# Fitting a minibinder to a Lachnospiraceae tautomerase family protein

The binder covers a surface of loops and neighbouring helices on its target, a tautomerase family protein from Lachnospiraceae. An 85-residue minibinder, it meets this surface mainly with its first and third helices. Every structure and binding effect described here is a computed prediction, and none is a measurement.

Target: MAMLIGFIPAGYSEEQKARFIEGCQKCETMGLKLAPNFEHVYLHEFDPDHCDEVMKRSKIMLCYTAEGKGFVNKSEFVQLFKETCDEAFGEGETENAVVLLEEHENPFISVEGLMRCEDAEMMAYLGSLNQDK

Starting binder: SGKFIRIVEEQYDYFLKKNNERGPYTEAEKAELKKLIAQMDALMPQLTEDKSMKELMKIFFQINALFDKAQKIADVMAARKRAAQ

Predicted structure:
């Protein structure tokens, strides 16, 4: 699972925002090789009058993903993110397409109040998926 | 389940595209990548719409383990290329 938290200036159309969200999901699946249906994106709009001059046309991506993603996958993710910004908003509209990419260790995620390593049902399910004989 | 399968097919197509663009690999690395791709090719046709989501996830997990092995080889190649600059 990965969690993408995107920050863009307010004012884009609903269609542009939908294209951006879809493109970000493709960054997760094509770049990071996430399982389908785990490519999550949250979008927050900021007031461009409430940031410094350099950041007024920025697109910020906070990417939180499980450990074990290699440099090549991360490099493809950030390249796809820049492409996503240009496709959604137009060439030259984005200044400072910024990615902060963080890995969490496998025990350090919680869903529905359980740490991943303490969720016996989830660990059994994941174990059943990784049967290679 | 149709959407799941299409996304995995897109992931694989993109992986193959990037794998062909990357280099240079050593002969040992090329041989190992060829073996990994042959294993992926054997798994991809098993992704069919008559399977449950649990069955599809199980097949995906096997493919993704192969993606991880290929990505480690690509990381070694990329690091080697960077060190030569």
């Amino acid at each position: 699972m990965a969690m993408l938290i995107g920050f863009i200036p307010a004012g884009y159309s609903e269609e542009q925002k939908a294209r951006f969200i879809e493109g970000c999901q493709k960054c997760e699946t094509m770049g990071l090789k996430l399982a389908p249906n785990f490519e999550h994106v949250y979008l927050h709009e900021f007031d461009p009058d409430h940031c410094d001059e350099v950041m007024k046309r920025s697109k910020i991506m906070l990417c939180y993903t499980a450990e074990g993603k290699g440099f090549v996958n991360k490099s493809e993710f950030v390249q796809l993110f820049k492409e996503t910004c240009d496709e959604a908003f137009g060439e030259g509209e984005t200044e400072n397409a910024v990615v902060l990419l963080e890995e969490h260790e496998n025990p350090f995620i919680s869903v529905e109040g359980l740490m991943r390593c303490e969720d016996a049902e989830m660990m059994a399910y994941l174990g059943s998926l990784n049967q290679d004989k | 389940s149709g959407k799941f399968i299409r996304i995995v097919e897109e992931q694989y197509d993109y992986f193959l595209k990037k794998n062909n663009e990357r280099g240079p690999y050593t002969e040992a690395e090329k041989a190992e990548l060829k073996k990994l791709i042959a294993q992926m090719d054997a798994l991809m046709p098993q992704l069919t719409e008559d399977k449950s989501m649990k069955e599809l996830m199980k097949i995906f997990f096997q493919i993704n383990a192969l993606f991880d092995k290929a990505q480690k080889i690509a990381d070694v190649m990329a690091a080697r290329k960077r060190a030569a600059q």

Substitutions are always in the binder. Each trial is made on the best design so far, the incumbent, and compared with it.

## Around the target's K33–P36 loop

Trial 1 combines F4H, I7G, Q11E and F60L, for a large predicted loss. In the starting design, binder F4, I7 and F60 all rest against target P36, while binder Q11 hydrogen-bonds to the backbone of target T29 and L34. The variant has no reliable docked position. It may suffer from both thinner hydrophobic packing and the loss of the glutamine's hydrogen-bond donor, but these cannot be separated.

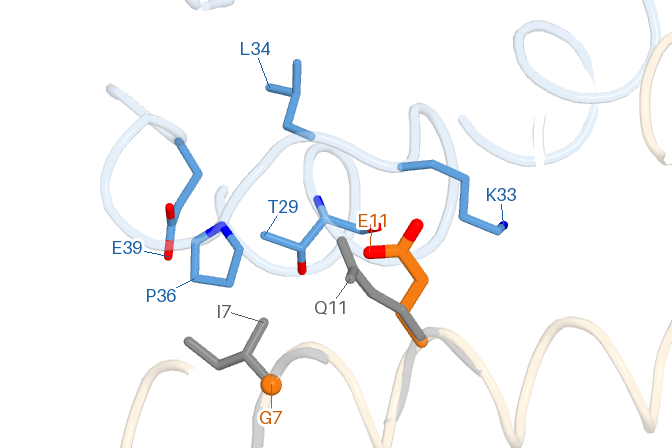
Q11E and I7G overlaid on the earlier pose near target T29, L34 and P36, with old side chains gray, new ones orange and target residues blue. Only one of the repeated predictions is pictured each time, with dashes for its possible hydrogen bonds; the description keeps to bonds found in a majority of the models.

Trial 2 makes F60W, which is predicted to be tolerated. Tryptophan covers target L34, A35 and P36 as phenylalanine does, suggesting room for a larger ring. With no gain, the incumbent stays.

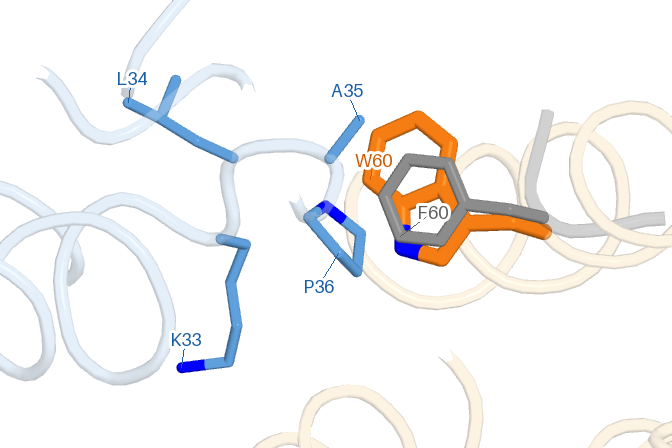
F60W beside target L34, A35 and P36.

Trial 3 tries F61Y, and the predicted effect is neutral. Phenylalanine lies against target L129 and N130; tyrosine leaves L129, hydrogen-bonds to N130 and reaches K133. The exchange appears to be an even one, and it is not adopted.

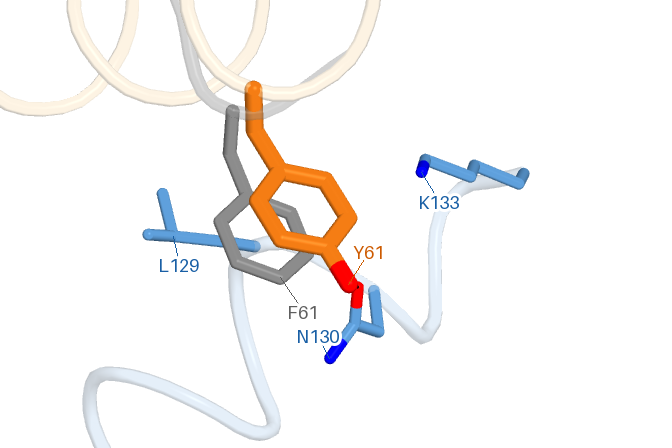
F61Y with target L129, N130 and K133.

In trial 4, F4I, I7L and A78S together are predicted to be damaging. Binder I4 still meets target P36, L7 still meets T29 and P36, and S78 only grazes F71 and V72. Binder V8 loses its contact with P36. The shape of these hydrophobic side chains may matter, though the contacts give no clear cause.

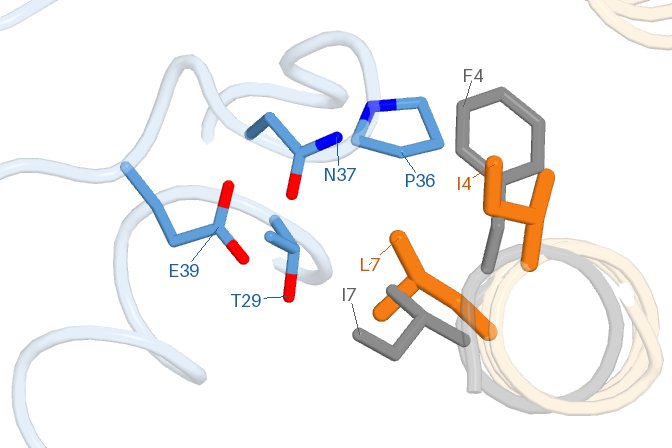
I7L and F4I near target T29 and P36.

Trial 5 brings Q11F, F15Y and F60L, and the design is much less likely to bind, by the model. No dependable pose emerges. Binder F15 only brushes target K33 in the incumbent, so suspicion falls on the other changes: phenylalanine cannot make Q11's backbone hydrogen bonds, and leucine offers the loop less surface than F60.

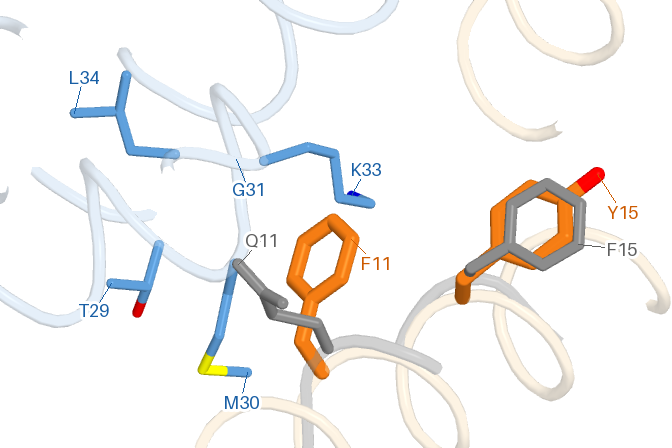
Q11F and F15Y overlaid on the earlier pose near target T29, K33 and L34.

## The target's G70–N73 stretch and the P36 patch

Trial 6 introduces V8F, Q11V and D75V, with a strongly negative predicted effect. Again the model cannot place the binder with confidence. In the incumbent, binder D75 hydrogen-bonds to the backbone of target F71 and V72, a natural job for a carboxylate. Valine's side chain can replace neither these bonds nor those of Q11, and F8 adds bulk beside target P36. Any of these could contribute.

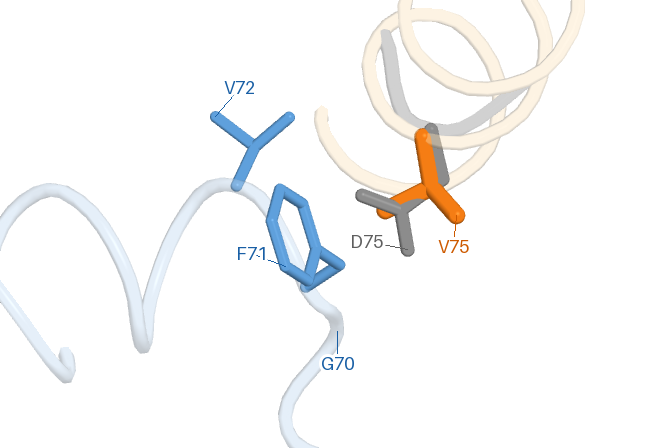
D75V overlaid on the earlier pose beside target G70, F71 and V72.

Trial 7 joins Y14M, F67Y and Q71L, which are predicted to be harmless. Binder M14 gives up the tyrosine's packing on target L80 and scarcely reaches M30. Binder Y67 stays on target K33, and L71 keeps N73 but not G70. The pose shifts, and new contacts from binder E10 to target M30 and from Q11 and F15 to target K33 may compensate. The incumbent is unchanged.

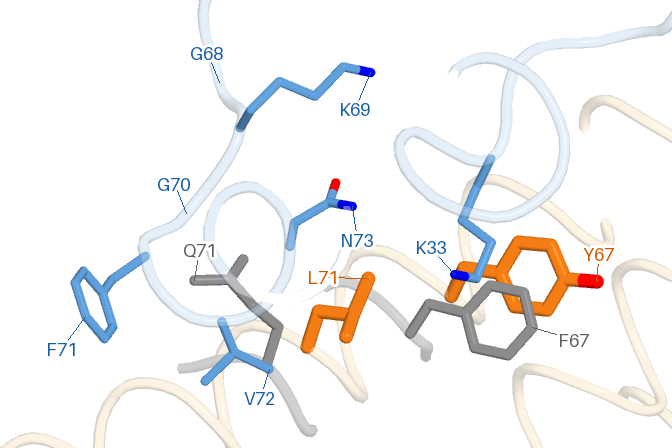
Q71L and F67Y near target K33, G70 and N73.

Trial 8 tests F4Y alone and yields no predicted change. Either ring sits on target P36, and the added hydroxyl finds no steady partner. The substitution is not kept.

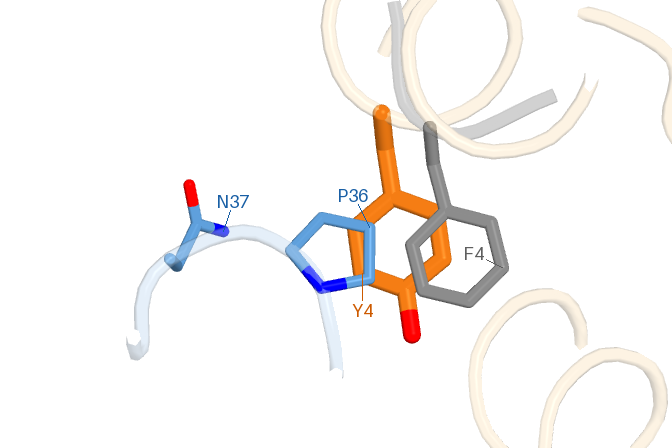
F4Y beside target P36 and N37.

For trial 9, with K18A, F60I and Q71H, the predicted effect is negative. Binder H71 hydrogen-bonds to target N73 and touches K33, but A18 nearly loses target E76, I60 no longer reaches L34, and the pose moves. The lost packing plausibly outweighs the new bond.

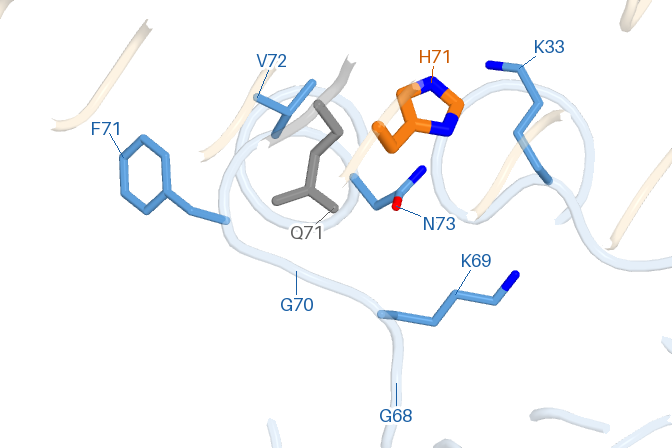
Q71H near target K33 and N73.

## Along the binder's third helix

Trial 10 combines F4Y, F60W, F61Y and A78V, giving a predicted gain. Binder Y4 and W60 keep their predecessors' contacts, while Y61 has no consistent partner. Where A78 only skimmed target V72, valine now lies against target F71. Since the aromatic substitutions were each neutral alone, this hydrophobic contact is an attractive explanation, but A78V is never tested by itself and the changes may cooperate. All four pass into the new incumbent.

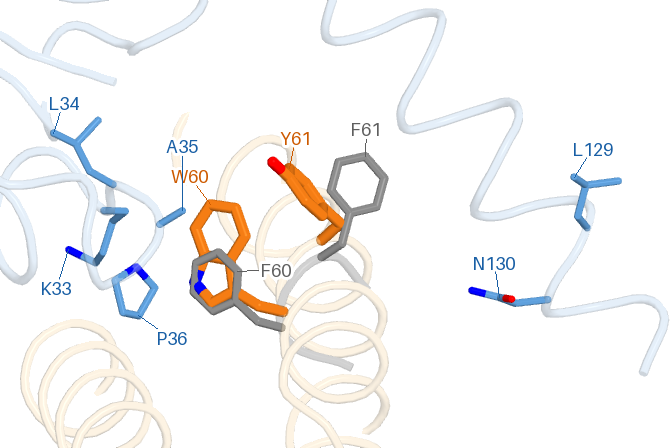
F60W and F61Y with target L34, A35, P36, L129 and N130.

Trial 11 makes Y4F, K18Y, Q71D and D75E, a set predicted to be harmful. Binder Y18 hydrogen-bonds to target Q79, D71 forms a salt bridge with target K33 and a hydrogen bond with N73, and E75 preserves the backbone bonds of D75. Binder F4 remains on target P36. However, binder V78 comes off target F71, perhaps because the longer glutamate alters the local fit. Extra polar contacts do not guarantee a better prediction.

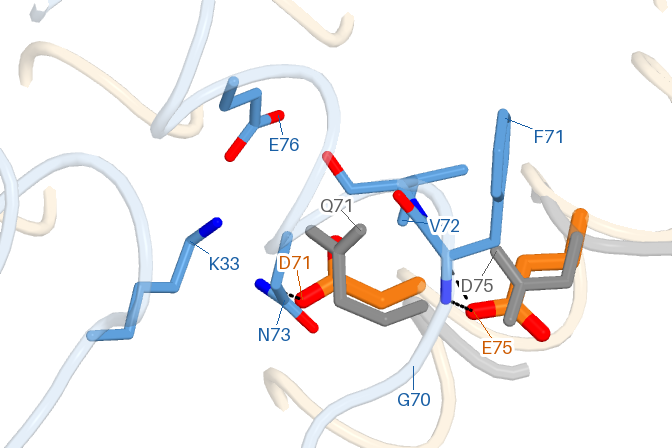
D75E and Q71D near target K33, F71, V72 and N73.

Trial 12 changes only M53E, which is predicted to be advantageous. Methionine hardly reaches target N37, whereas glutamate hydrogen-bonds to it. A carboxylate can accept a bond from the asparagine amide and is comfortable in water, which probably suits this edge of the interface. E53 is carried forward.

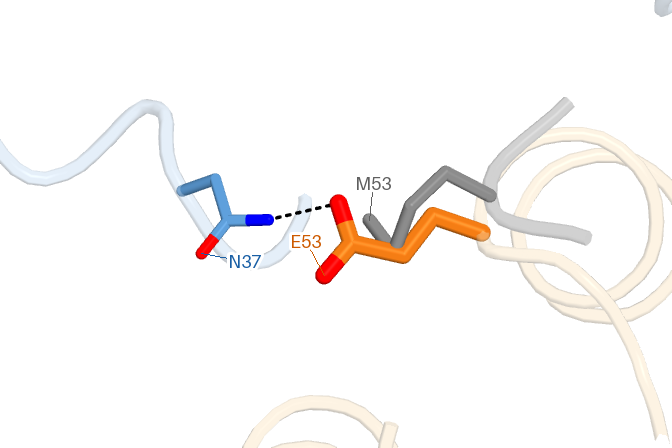
M53E beside target N37.

With F67I, Q71D and R82F, trial 13 is more likely to bind, by the model. Binder I67 keeps the contact with target K33. Binder D71 trades a hydrogen bond to the backbone of target G70 for one to N73, and rests on V72. Binder F82 packs against target F71, where arginine has no steady contact in the incumbent. Nonpolar cover for that ring may help, but no change is isolated, and Q71D also appeared in trial 11's predicted loss. This variant becomes the incumbent.

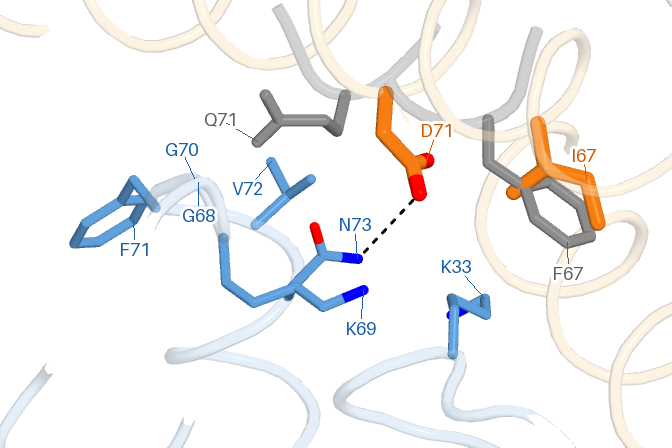
Q71D and F67I near target K33, G70, V72 and N73.

## The binder's first helix and the target's L129–Q131 edge

Trial 14, Y14P, is predicted to be severely damaging. Tyrosine spans target M30, E76 and L80, while proline just brushes M30. The salt bridge from binder R22 to target E76 and the bond from E53 to target N37 also disappear. Methionine lost similar packing in trial 7 without an overall penalty, so the likelier cause is proline disturbing the helix, since it lacks a backbone NH.

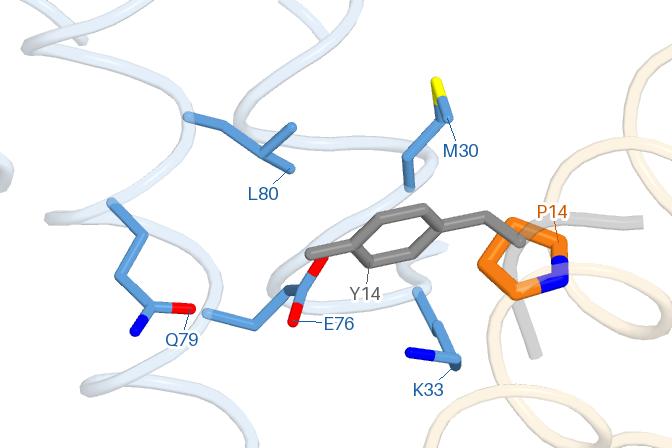
Y14P near target M30, E76 and L80.

Trial 15 applies V8Q, F15A, A65N and V78L, and the predicted loss is large. Binder L78 still meets target F71, while A15 and N65 make only marginal contact. Binder Q8 largely loses valine's packing on target P36, and E53 parts from target N37. A polar group beside P36 is a plausible culprit, though an unproven one.

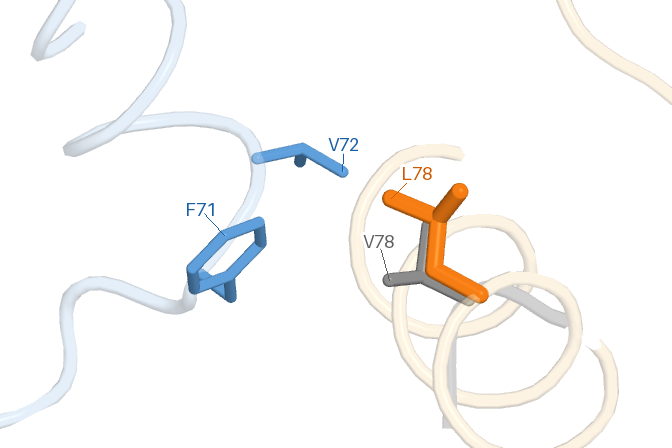
V78L beside target F71 and V72.

In trial 16, Y4I, F15D, Y61L and D68H have a negative predicted effect. Binder D15 gains a salt bridge to target K33, L61 moves from target Q131 to L129 and N130, and H68 remains peripheral. Binder I4 stays on target P36, but V8 loses it, just as in trial 4, hinting that a ring at position 4 helps seat the helix. The bond between binder E53 and target N37 is also lost.

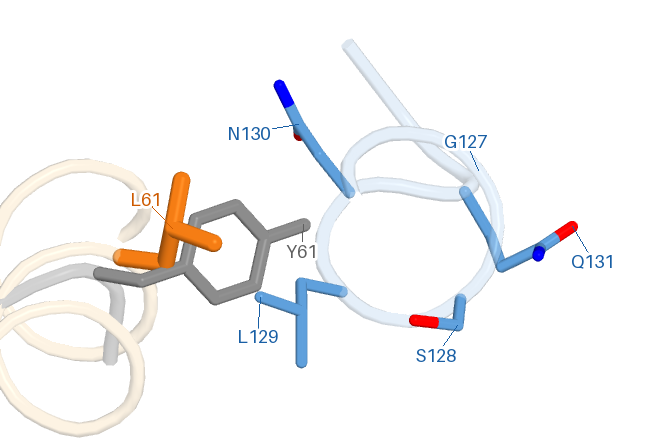
Y61L near target L129, N130 and Q131.

Trial 17 makes Q11P, predicted to be very harmful. Proline touches target T29 but makes none of glutamine's backbone hydrogen bonds, and binder I7 and V8 lose target T29 and P36, respectively. Every variant replacing Q11 fares much worse, which points to those bonds, although proline may also distort the helix.

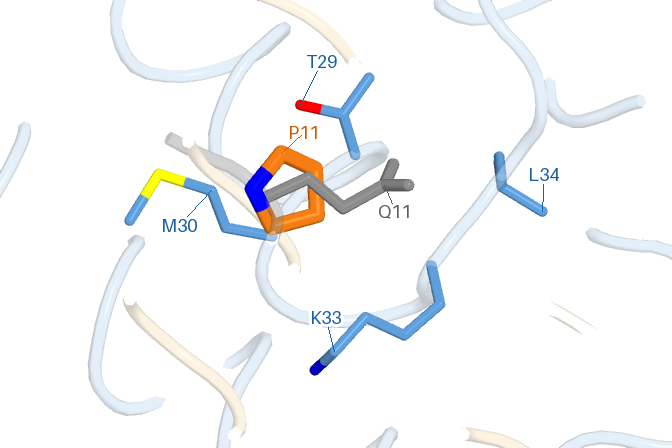
Q11P near target T29, K33 and L34.

Trial 18 restores phenylalanine with Y61F and is predicted to be tolerated. The ring exchanges target Q131 for L129. As in trial 3, the hydroxyl seems to matter little, and the incumbent keeps Y61.

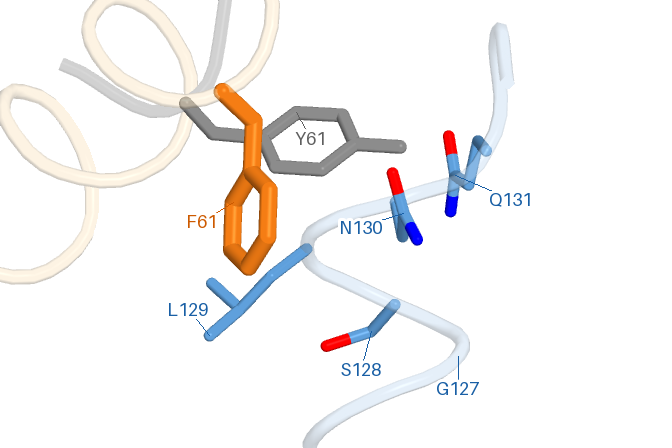
Y61F near target L129 and Q131.

## What this target wants from a binder

The best design is that of trial 13, with a large predicted gain over the start and a confidently modelled interface. It carries F4Y, M53E, F60W, F61Y, F67I, Q71D, A78V and R82F.

Final binder: SGKYIRIVEEQYDYFLKKNNERGPYTEAEKAELKKLIAQMDALMPQLTEDKSEKELMKIWYQINALIDKADKIADVMVARKFAAQ

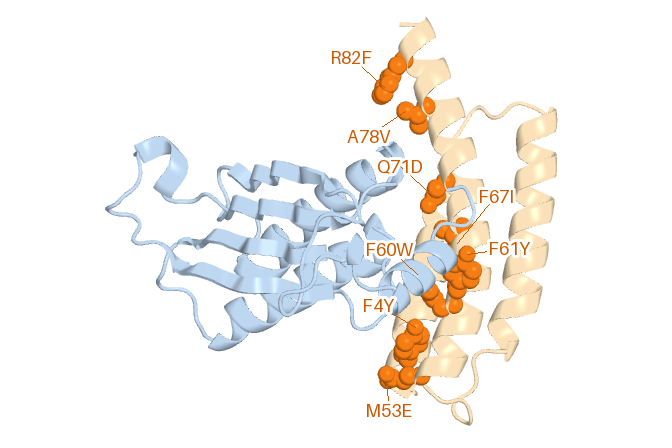
The final complex, with the target pale blue, the binder pale orange and side chains that differ from the start as orange spheres.

Around the target's L34–P36 stretch, the predictions favor hydrophobic cover: phenylalanine or tyrosine at binder position 4, isoleucine at 7, valine at 8 and a large aromatic ring at 60. They favor glutamine at 11 for the backbone of target T29 and L34, and glutamate at 53 for target N37.

At target F71–N73, the favored design uses binder D75 to bond to the backbone, D71 to bond to N73, and nonpolar V78 and F82 to cover F71, though these choices are supported only in combination. Binder Y14, K18 and R22 hold the region around target E76, while positions 61 and 67 appear more permissive.

The predictions argue against replacing Q11, putting proline in the first helix, or using smaller aliphatic side chains at 4 and 60, the last on evidence from combined substitutions only. They also discourage adding polar contacts at the expense of existing packing.